# Minibinder design against an acidic face of a Saccharothrix carrier domain

This site on a carrier domain-containing protein from Saccharothrix posed a mixed chemical problem: a small hydrophobic patch lay among acidic side chains. A binder had to cover the nonpolar surface while accommodating carboxylates, which are costly to remove from water without a partner.

Target sequence: MSSAKAVVGSILTGEFRIRPEDMKPGATLADLNIDSLTVVELIEAVGQELGVRISEHEVTQWHTIPDLVATVEAKLAQRSAEPGR

Starting 65-residue minibinder: SRERERREALEAMERELRRLIREGASGEEFRPVLRFFAQLARQQGASEEELEIFRDLFLEYRAAA

Structure prediction before any mutation:
């Protein structure tokens, strides 16, 4: 299990009170009642935990949890490759 | 009235969030306050336009941080 996936899951179930049984394959964040404001809260929480900056243009409520995890993984890889960002 | 009271509450929430931004509040300080205020606003029937103000303030916070 990747650390990004574990951290995202922990934040969703803890801070955002998403029930694990609702986190089905293919469910969008909107399906989990995460609206556009809450998406920004979510990406900030994830970003601060993992030391990356996720733009509100990169993740929307129409993405799935795997989409969010993939975005976070890309940001972590980019952070290692771009000193000064 | 309820509408006046909601509007006044939203204005007070906006002022407090702007103060936190100006003072350089940490994410551990800013996020819970913003979330609590947005939650209260939703419970009081805030419109999508009124809630967009919270999104805009959060984006402003993120830009300043």
């Amino acid at each position: 299990m990747s650390s990004a996936k574990a951290v995202v899951g922990s934040i969703l179930t803890g801070e955002f009170r998403i029930r694990p049984e609702d986190m089905k394959p293919g469910a969008t964040l909107a399906d989990l009642n995460i609206d556009s404001l809450t998406v920004v809260e979510l990406i900030e929480a994830v970003g601060q935990e993992l030391g990356v900056r996720i733009s509100e243009h990169e993740v929307t409520q129409w993405h799935t949890i795997p989409d969010l995890v993939a975005t976070v993984e890309a940001k972590l890889a980019q952070r290692s490759a771009e000193p000064g960002r | 009235s309820r509408e006046r009271e909601r509007r006044e509450a939203l204005e007070a929430m906006e002022r407090e969030l702007r103060r936190l931004i100006r003072e350089g509040a940490s994410g551990e300080e800013f996020r819970p306050v913003l979330r609590f205020f947005a939650q209260l606003a939703r419970q009081q029937g805030a419109s999508e336009e009124e809630l967009e103000i919270f999104r805009d303030l959060f984006l402003e916070y993120r830009a300043a941080a």

All structures here were modeled, so every effect on binding is a prediction rather than a measurement. The binder faced the site with its second and third helices, and each variant was made from, and compared with, the best design so far.

## Helix 3 over the hydrophobic patch

The first variant combined L51→A and F58→I, and it ranked far lower than the start. Binder L51 had only grazed target L37, while F58 had rested against target V40, E41 and E44. No reliable binding pose emerged. Lost nonpolar bulk was a plausible cause, though the replacements could not be judged separately.

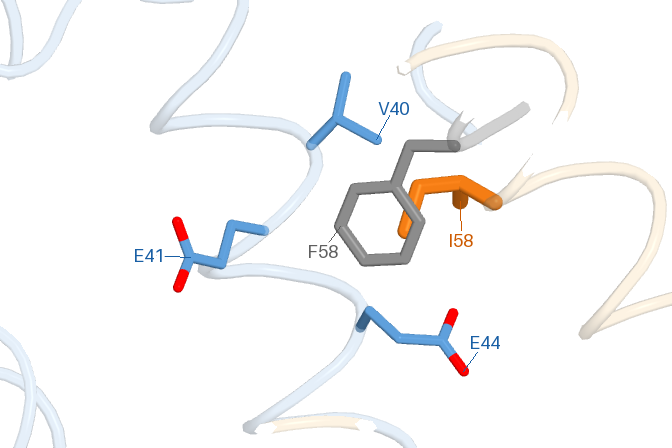
F58→I is shown with target V40, E41 and E44, with the old side chain in gray, the new one in orange and target residues in blue. Dashes in these pictures mark polar contacts in a single prediction; the text counts only contacts that most of the models share.

## Helix 2 and the target's glutamates

G27→K ranked higher and was carried forward. The glycine had made only marginal contact with target Q48, whereas the lysine formed a salt bridge with target E44. Binder E52 also gained a hydrogen bond to target S36. Giving the E44 carboxylate another partner probably helped.

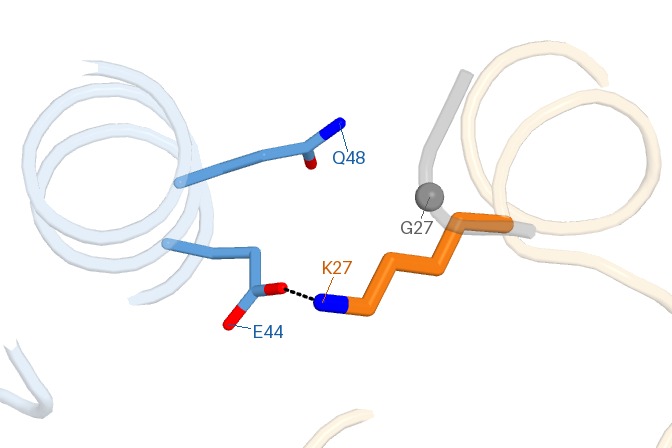
G27→K is shown with target E44 and Q48.

With R35→Q, the design ranked far lower. The arginine had lain against target E15 and F16 and formed salt bridges with E15 and E41; the shorter, neutral glutamine scarcely reached E41. Binder R42 also lost its hydrogen bond to target T38. A new contact between binder R55 and target E56 apparently could not offset the missing charge pairing.

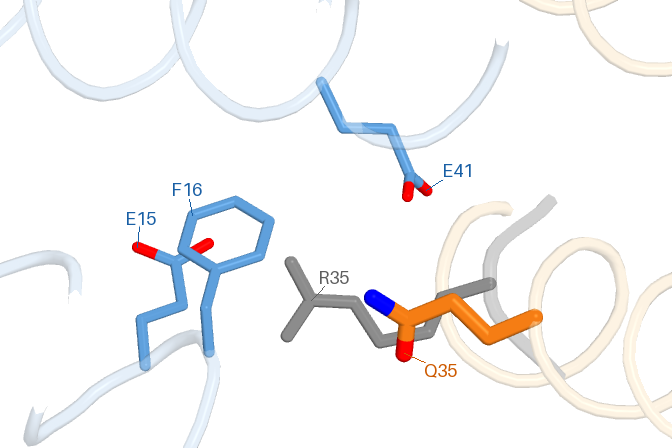
R35→Q is shown with target E15, F16 and E41.

## The end of helix 3 and the target loop

The R62→Q variant ranked far lower than the best design so far. Binder R62 had leaned on target I43, formed a salt bridge with E44 and made backbone hydrogen bonds with loop residues R53 and I54. Glutamine merely brushed target V40 and E44, which likely left this end of the helix unanchored. Elsewhere, binder R35 settled against target E41, and binder R42 lost its bond to target T38.

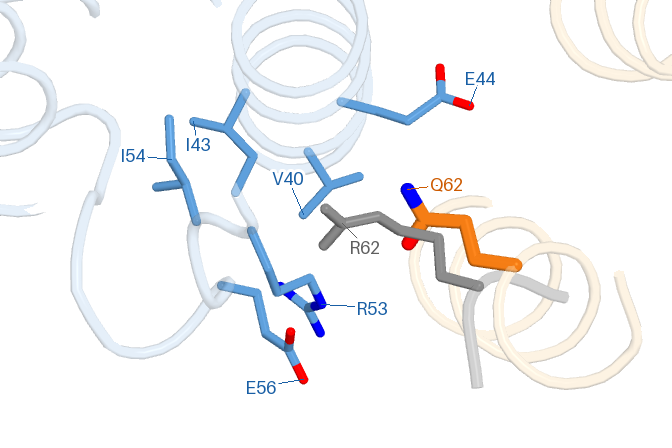
R62→Q is shown with target V40, I43, E44, R53, I54 and E56.

An aromatic replacement at the same position, R62→F, ranked lower. The ring lay against target E44 but could supply neither the salt bridge nor side-chain hydrogen bonds to the loop. Binder R31, meanwhile, switched its salt bridge from target E15 to E44.

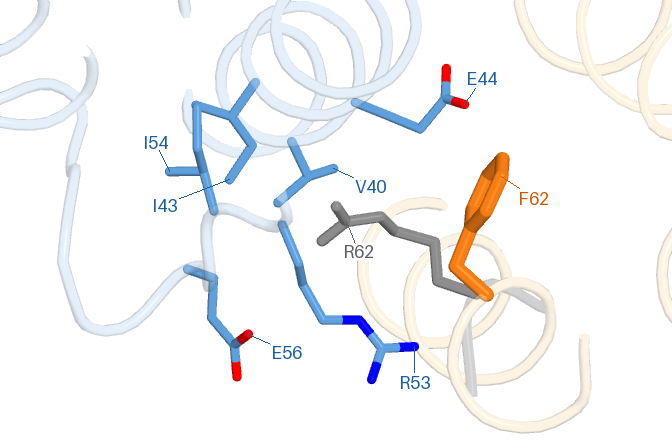
R62→F is shown with target V40, I43, E44, R53, I54 and E56.

## The polar rim and the neighboring patch

On helix 2, R31→Y ranked lower. The arginine had paired with target E15 and hydrogen-bonded to Q48, while tyrosine only skimmed E44. A rigid, neutral ring seemed a poor substitute for a flexible cation between these polar groups.

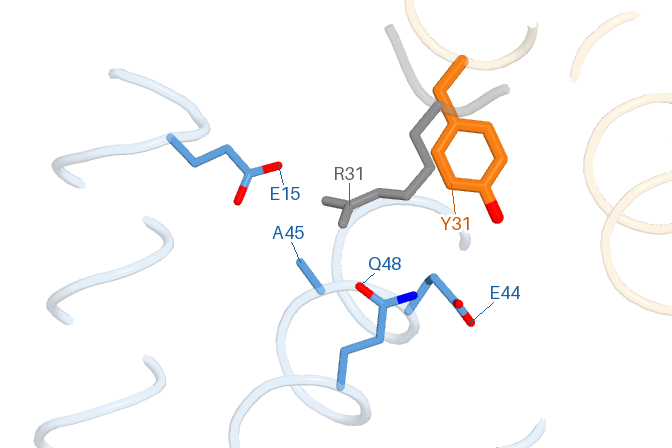
R31→Y is shown with target E15, E44, A45 and Q48.

Together, R42→P and R55→E ranked far lower. Binder R42 had formed a salt bridge with target D35 and a hydrogen bond to T38. Binder R55 had bonded to the backbone of target S36 and stretched across S36, L37 and V40. The variant could not be placed with confidence. Proline may have disturbed helix 2, and glutamate may have been repelled by the acidic surface, but neither effect was isolated.

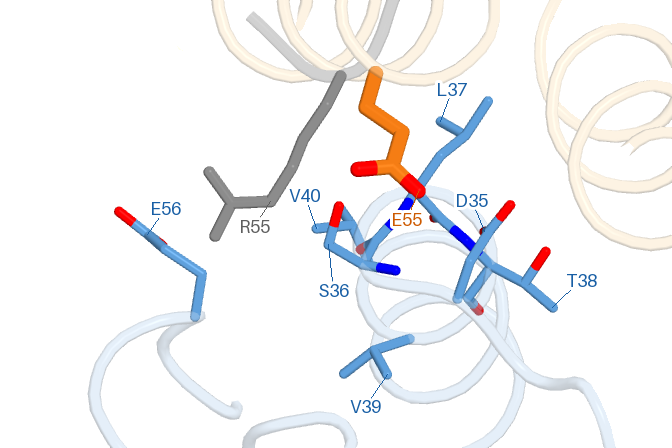
R55→E, laid onto the earlier design's pose, is shown with target D35 through V40 and E56.

R42→Y, made alone, ranked lower. Tyrosine kept no lasting contact with the target, so the links to D35 and T38 disappeared, and binder R35 lost its salt bridge to target E15. This suggested that R42 helped to position other parts of helix 2.

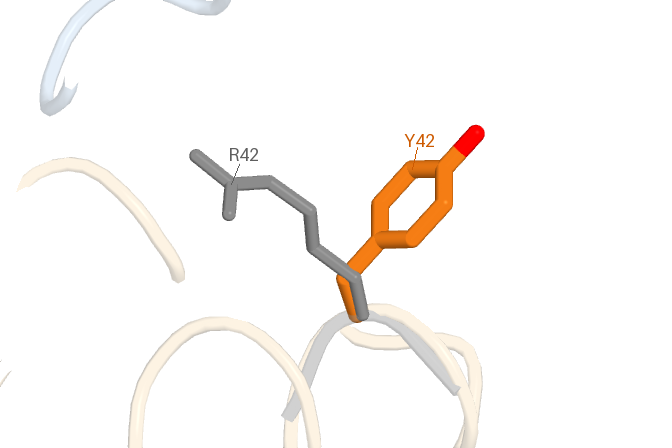
R42→Y is shown with the old binder laid onto the new pose and no target residue near enough to draw.

A variant carrying R42→A and F58→E ranked far lower, and its pose was too uncertain to interpret. Alanine lacked the group that had engaged target D35 and T38, while glutamate put a negative charge where the ring had met target V40, E41 and E44. Either the lost pairing or charge repulsion could have been responsible.

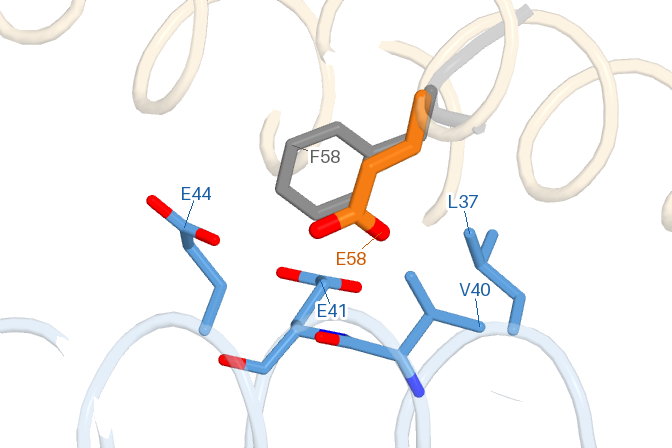
F58→E, laid onto the earlier design's pose, is shown with target L37, V40, E41 and E44.

Back at the end of helix 3, R62→K ranked far lower. Lysine lay against target E44 and kept that salt bridge, but lost I43 and the loop bonds to R53 and I54. Binder R55 gained contact with target E56, while binder R42 let go of target T38. Charge alone therefore seemed insufficient, and arginine's reach and hydrogen bonding probably mattered. The contacts did not explain why phenylalanine had cost less than lysine or glutamine.

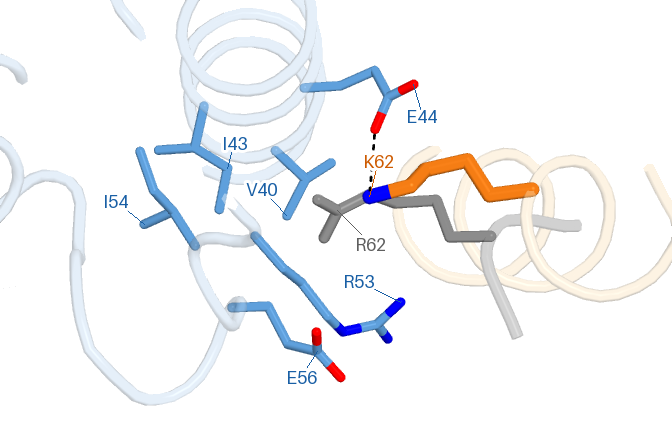
R62→K is shown with target V40, I43, E44, R53, I54 and E56.

The single replacement R42→S ranked far lower and gave no dependable pose. Serine can hydrogen-bond, but it was presumably too short to reach target D35 and T38, and it offered the aspartate no countercharge. As with tyrosine, a hydroxyl did not stand in for arginine.

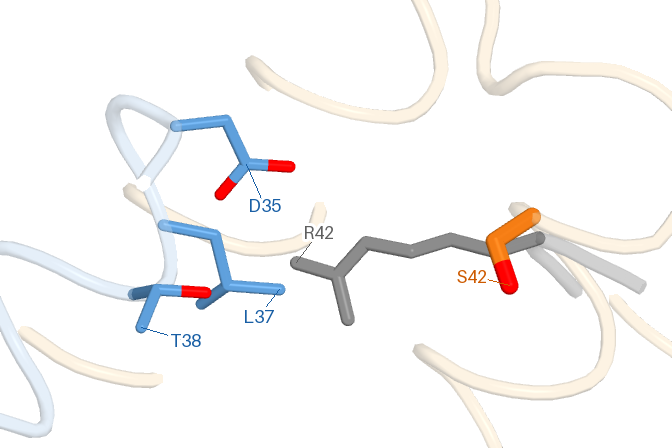
R42→S, laid onto the earlier design's pose, is shown with target D35, L37 and T38.

## The nonpolar center

Pairing L34→F on helix 2 with F58→M on helix 3 gave a variant that ranked higher, and both replacements were kept alongside K27. Binder L34 had hardly reached target L37 and E41, whereas phenylalanine sat against them. Methionine retained the old F58 contact with target V40 but not those with E41 and E44. Binder L51 closed onto target L37, and binder E52 lost its bond to target S36. Redistributing bulk between the helices may have covered L37 better, although neither replacement could be credited alone.

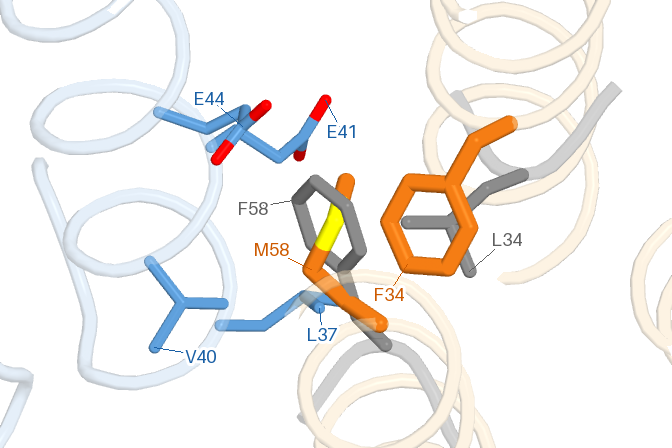
L34→F and F58→M are shown with target L37, V40, E41 and E44.

L51→V with L59→M, both on helix 3, ranked far lower than this new best design so far. Binder position 51 still touched target L37 and position 59 still touched target E56, so the contacts did not explain the drop. Valine's weaker preference for helices was one possible contributor.

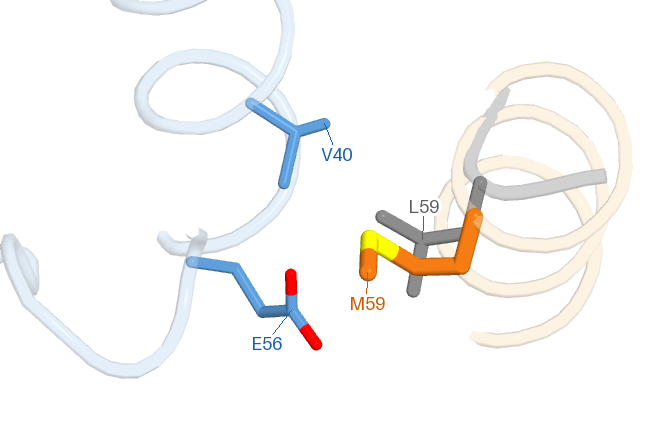
L59→M is shown with target V40 and E56.

## The helix 2 face, from target E15 to Q48

Tried in the design containing F34 and M58, R31→Y again ranked lower. Here arginine had a salt bridge to target E15, a hydrogen bond to Q48 and close contact with E44 and A45. Tyrosine lay against E44 and hydrogen-bonded to it. In both backgrounds the links to E15 and Q48 vanished, making their loss a likely cause.

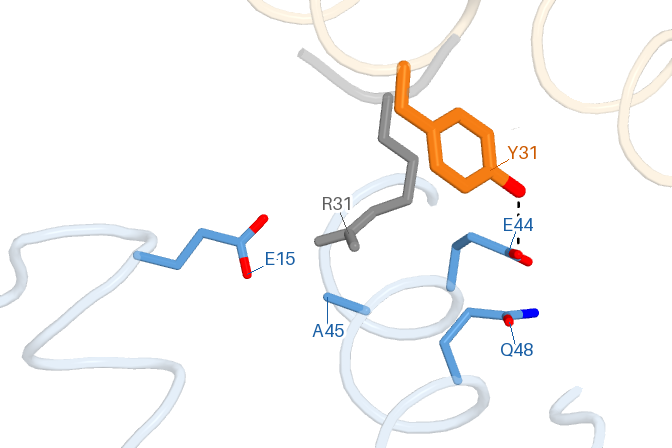
R31→Y is shown with target E15, E44, A45 and Q48.

The combination of R35→E and A38→L ranked far lower, with no trustworthy placement on the target. Binder R35 had formed a salt bridge with target E15, so reversing its charge probably introduced repulsion. Binder A38 had lightly touched target L37 and E41, and leucine might have crowded them, but its share remained unknown.

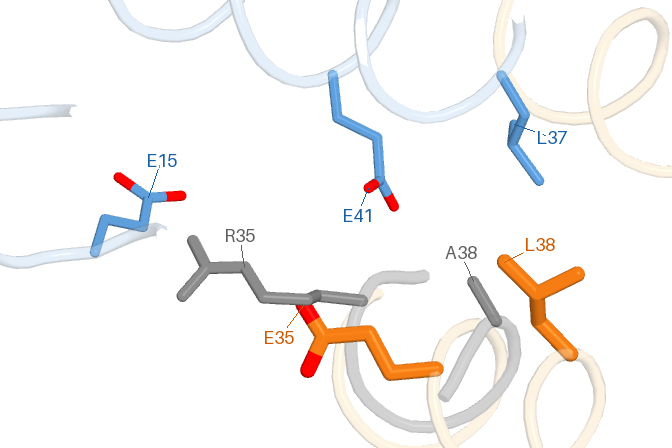
R35→E and A38→L are shown with target E15, L37 and E41.

K27→S ranked higher and became the best design so far. Serine exchanged lysine's salt bridge with target E44 for a hydrogen bond and nestled against Q48. Binder M58 gained contact with target E41, while binder R31 lost its hydrogen bond to target Q48. Position 27 thus appeared to benefit from engaging E44 without needing a charge, perhaps because a short side chain gives up less freedom when held in place.

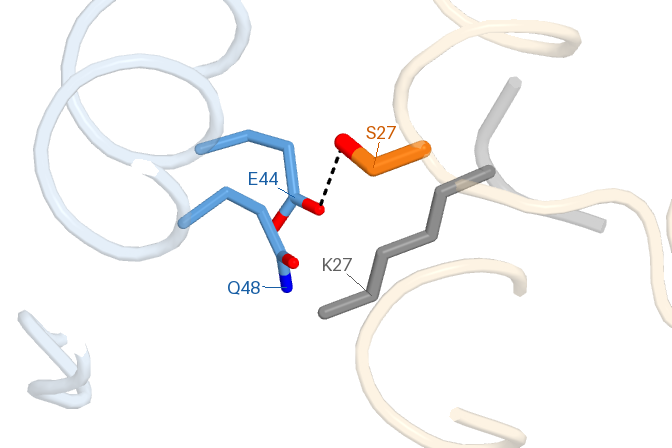
K27→S is shown with target E44 and Q48.

## Helix 3, from target S36 to the loop

With R55→K and L57→A, the design ranked lower. Binder R55 had hydrogen-bonded to the backbone of target S36 and covered S36, L37 and V40; lysine kept only V40. Binder L59 also lost contact with target V40. Position 57 had no persistent target contact before or after, which pointed toward the lysine, although an effect of alanine on the binder's fold could not be excluded.

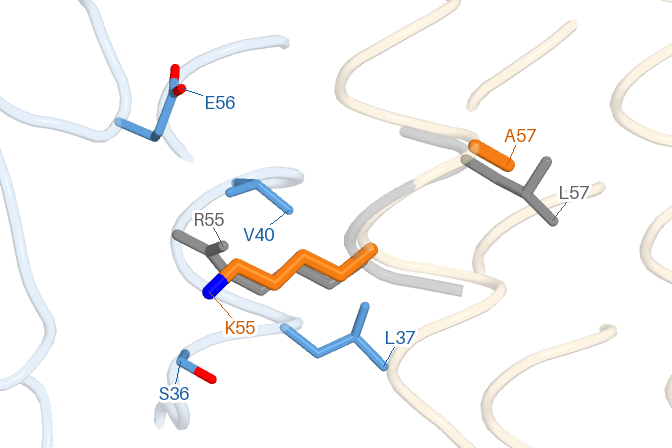
R55→K and L57→A are shown with target S36, L37, V40 and E56.

When R55→K was joined by R62→Q, the variant ranked far lower. Lysine touched target L37 and V40 but lost S36, and glutamine hydrogen-bonded to target E44 but gave up the salt bridge, I43 and the loop. Binder Y61 moved against target E44 as binder L59 left target V40. The result agreed with the earlier cost of R62→Q alone and left the lysine's share unresolved.

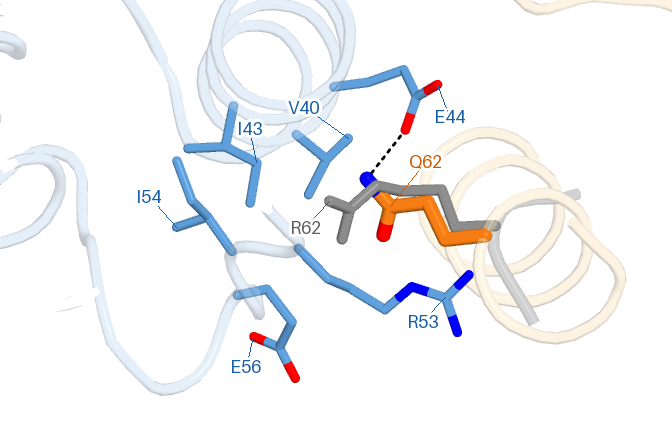
R62→Q is shown with target V40, I43, E44, R53, I54 and E56.

## The interface as a whole

The best design overall was the K27→S variant, which differed from the start by G27→S, L34→F and F58→M. It ranked far higher than the starting design, and its interface was predicted with confidence.

Final sequence: SRERERREALEAMERELRRLIREGASSEEFRPVFRFFAQLARQQGASEEELEIFRDLMLEYRAAA

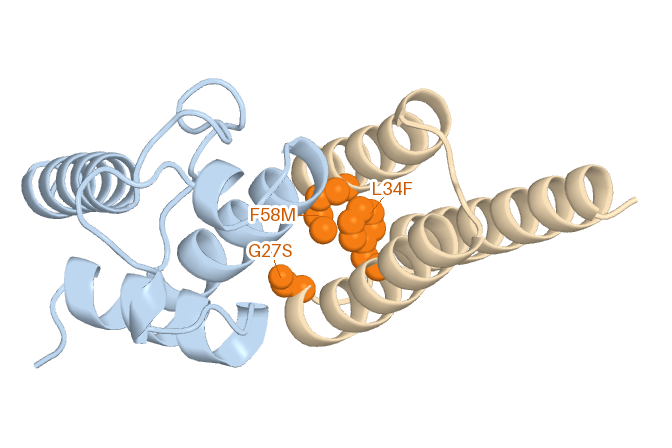
The final complex is shown with the target in pale blue, the binder in pale orange and side chains that differ from the start as orange spheres.

The predictions favored a nonpolar center surrounded by arginines. Binder F34, L51 and F54 covered target L37, while binder M58 and L59 covered target V40; F34 and M58 were supported only as a pair, and F54 was never varied. Around them, binder R31 paired with target E15, R35 with target E15 and E41, and R42 with target D35 and T38. Binder R55 reached the backbone of target S36, and binder R62 joined target E44 to the loop at R53 and I54. At binder position 27, a small hydrogen-bonding partner for target E44 did best among the residues tried.

The predictions disfavored neutral replacements at binder positions 31, 35, 42 and 62, and even lysine at 62. On the weaker evidence of paired replacements, they also argued against lysine at 55, smaller side chains at 51 and new carboxylates facing this acidic site.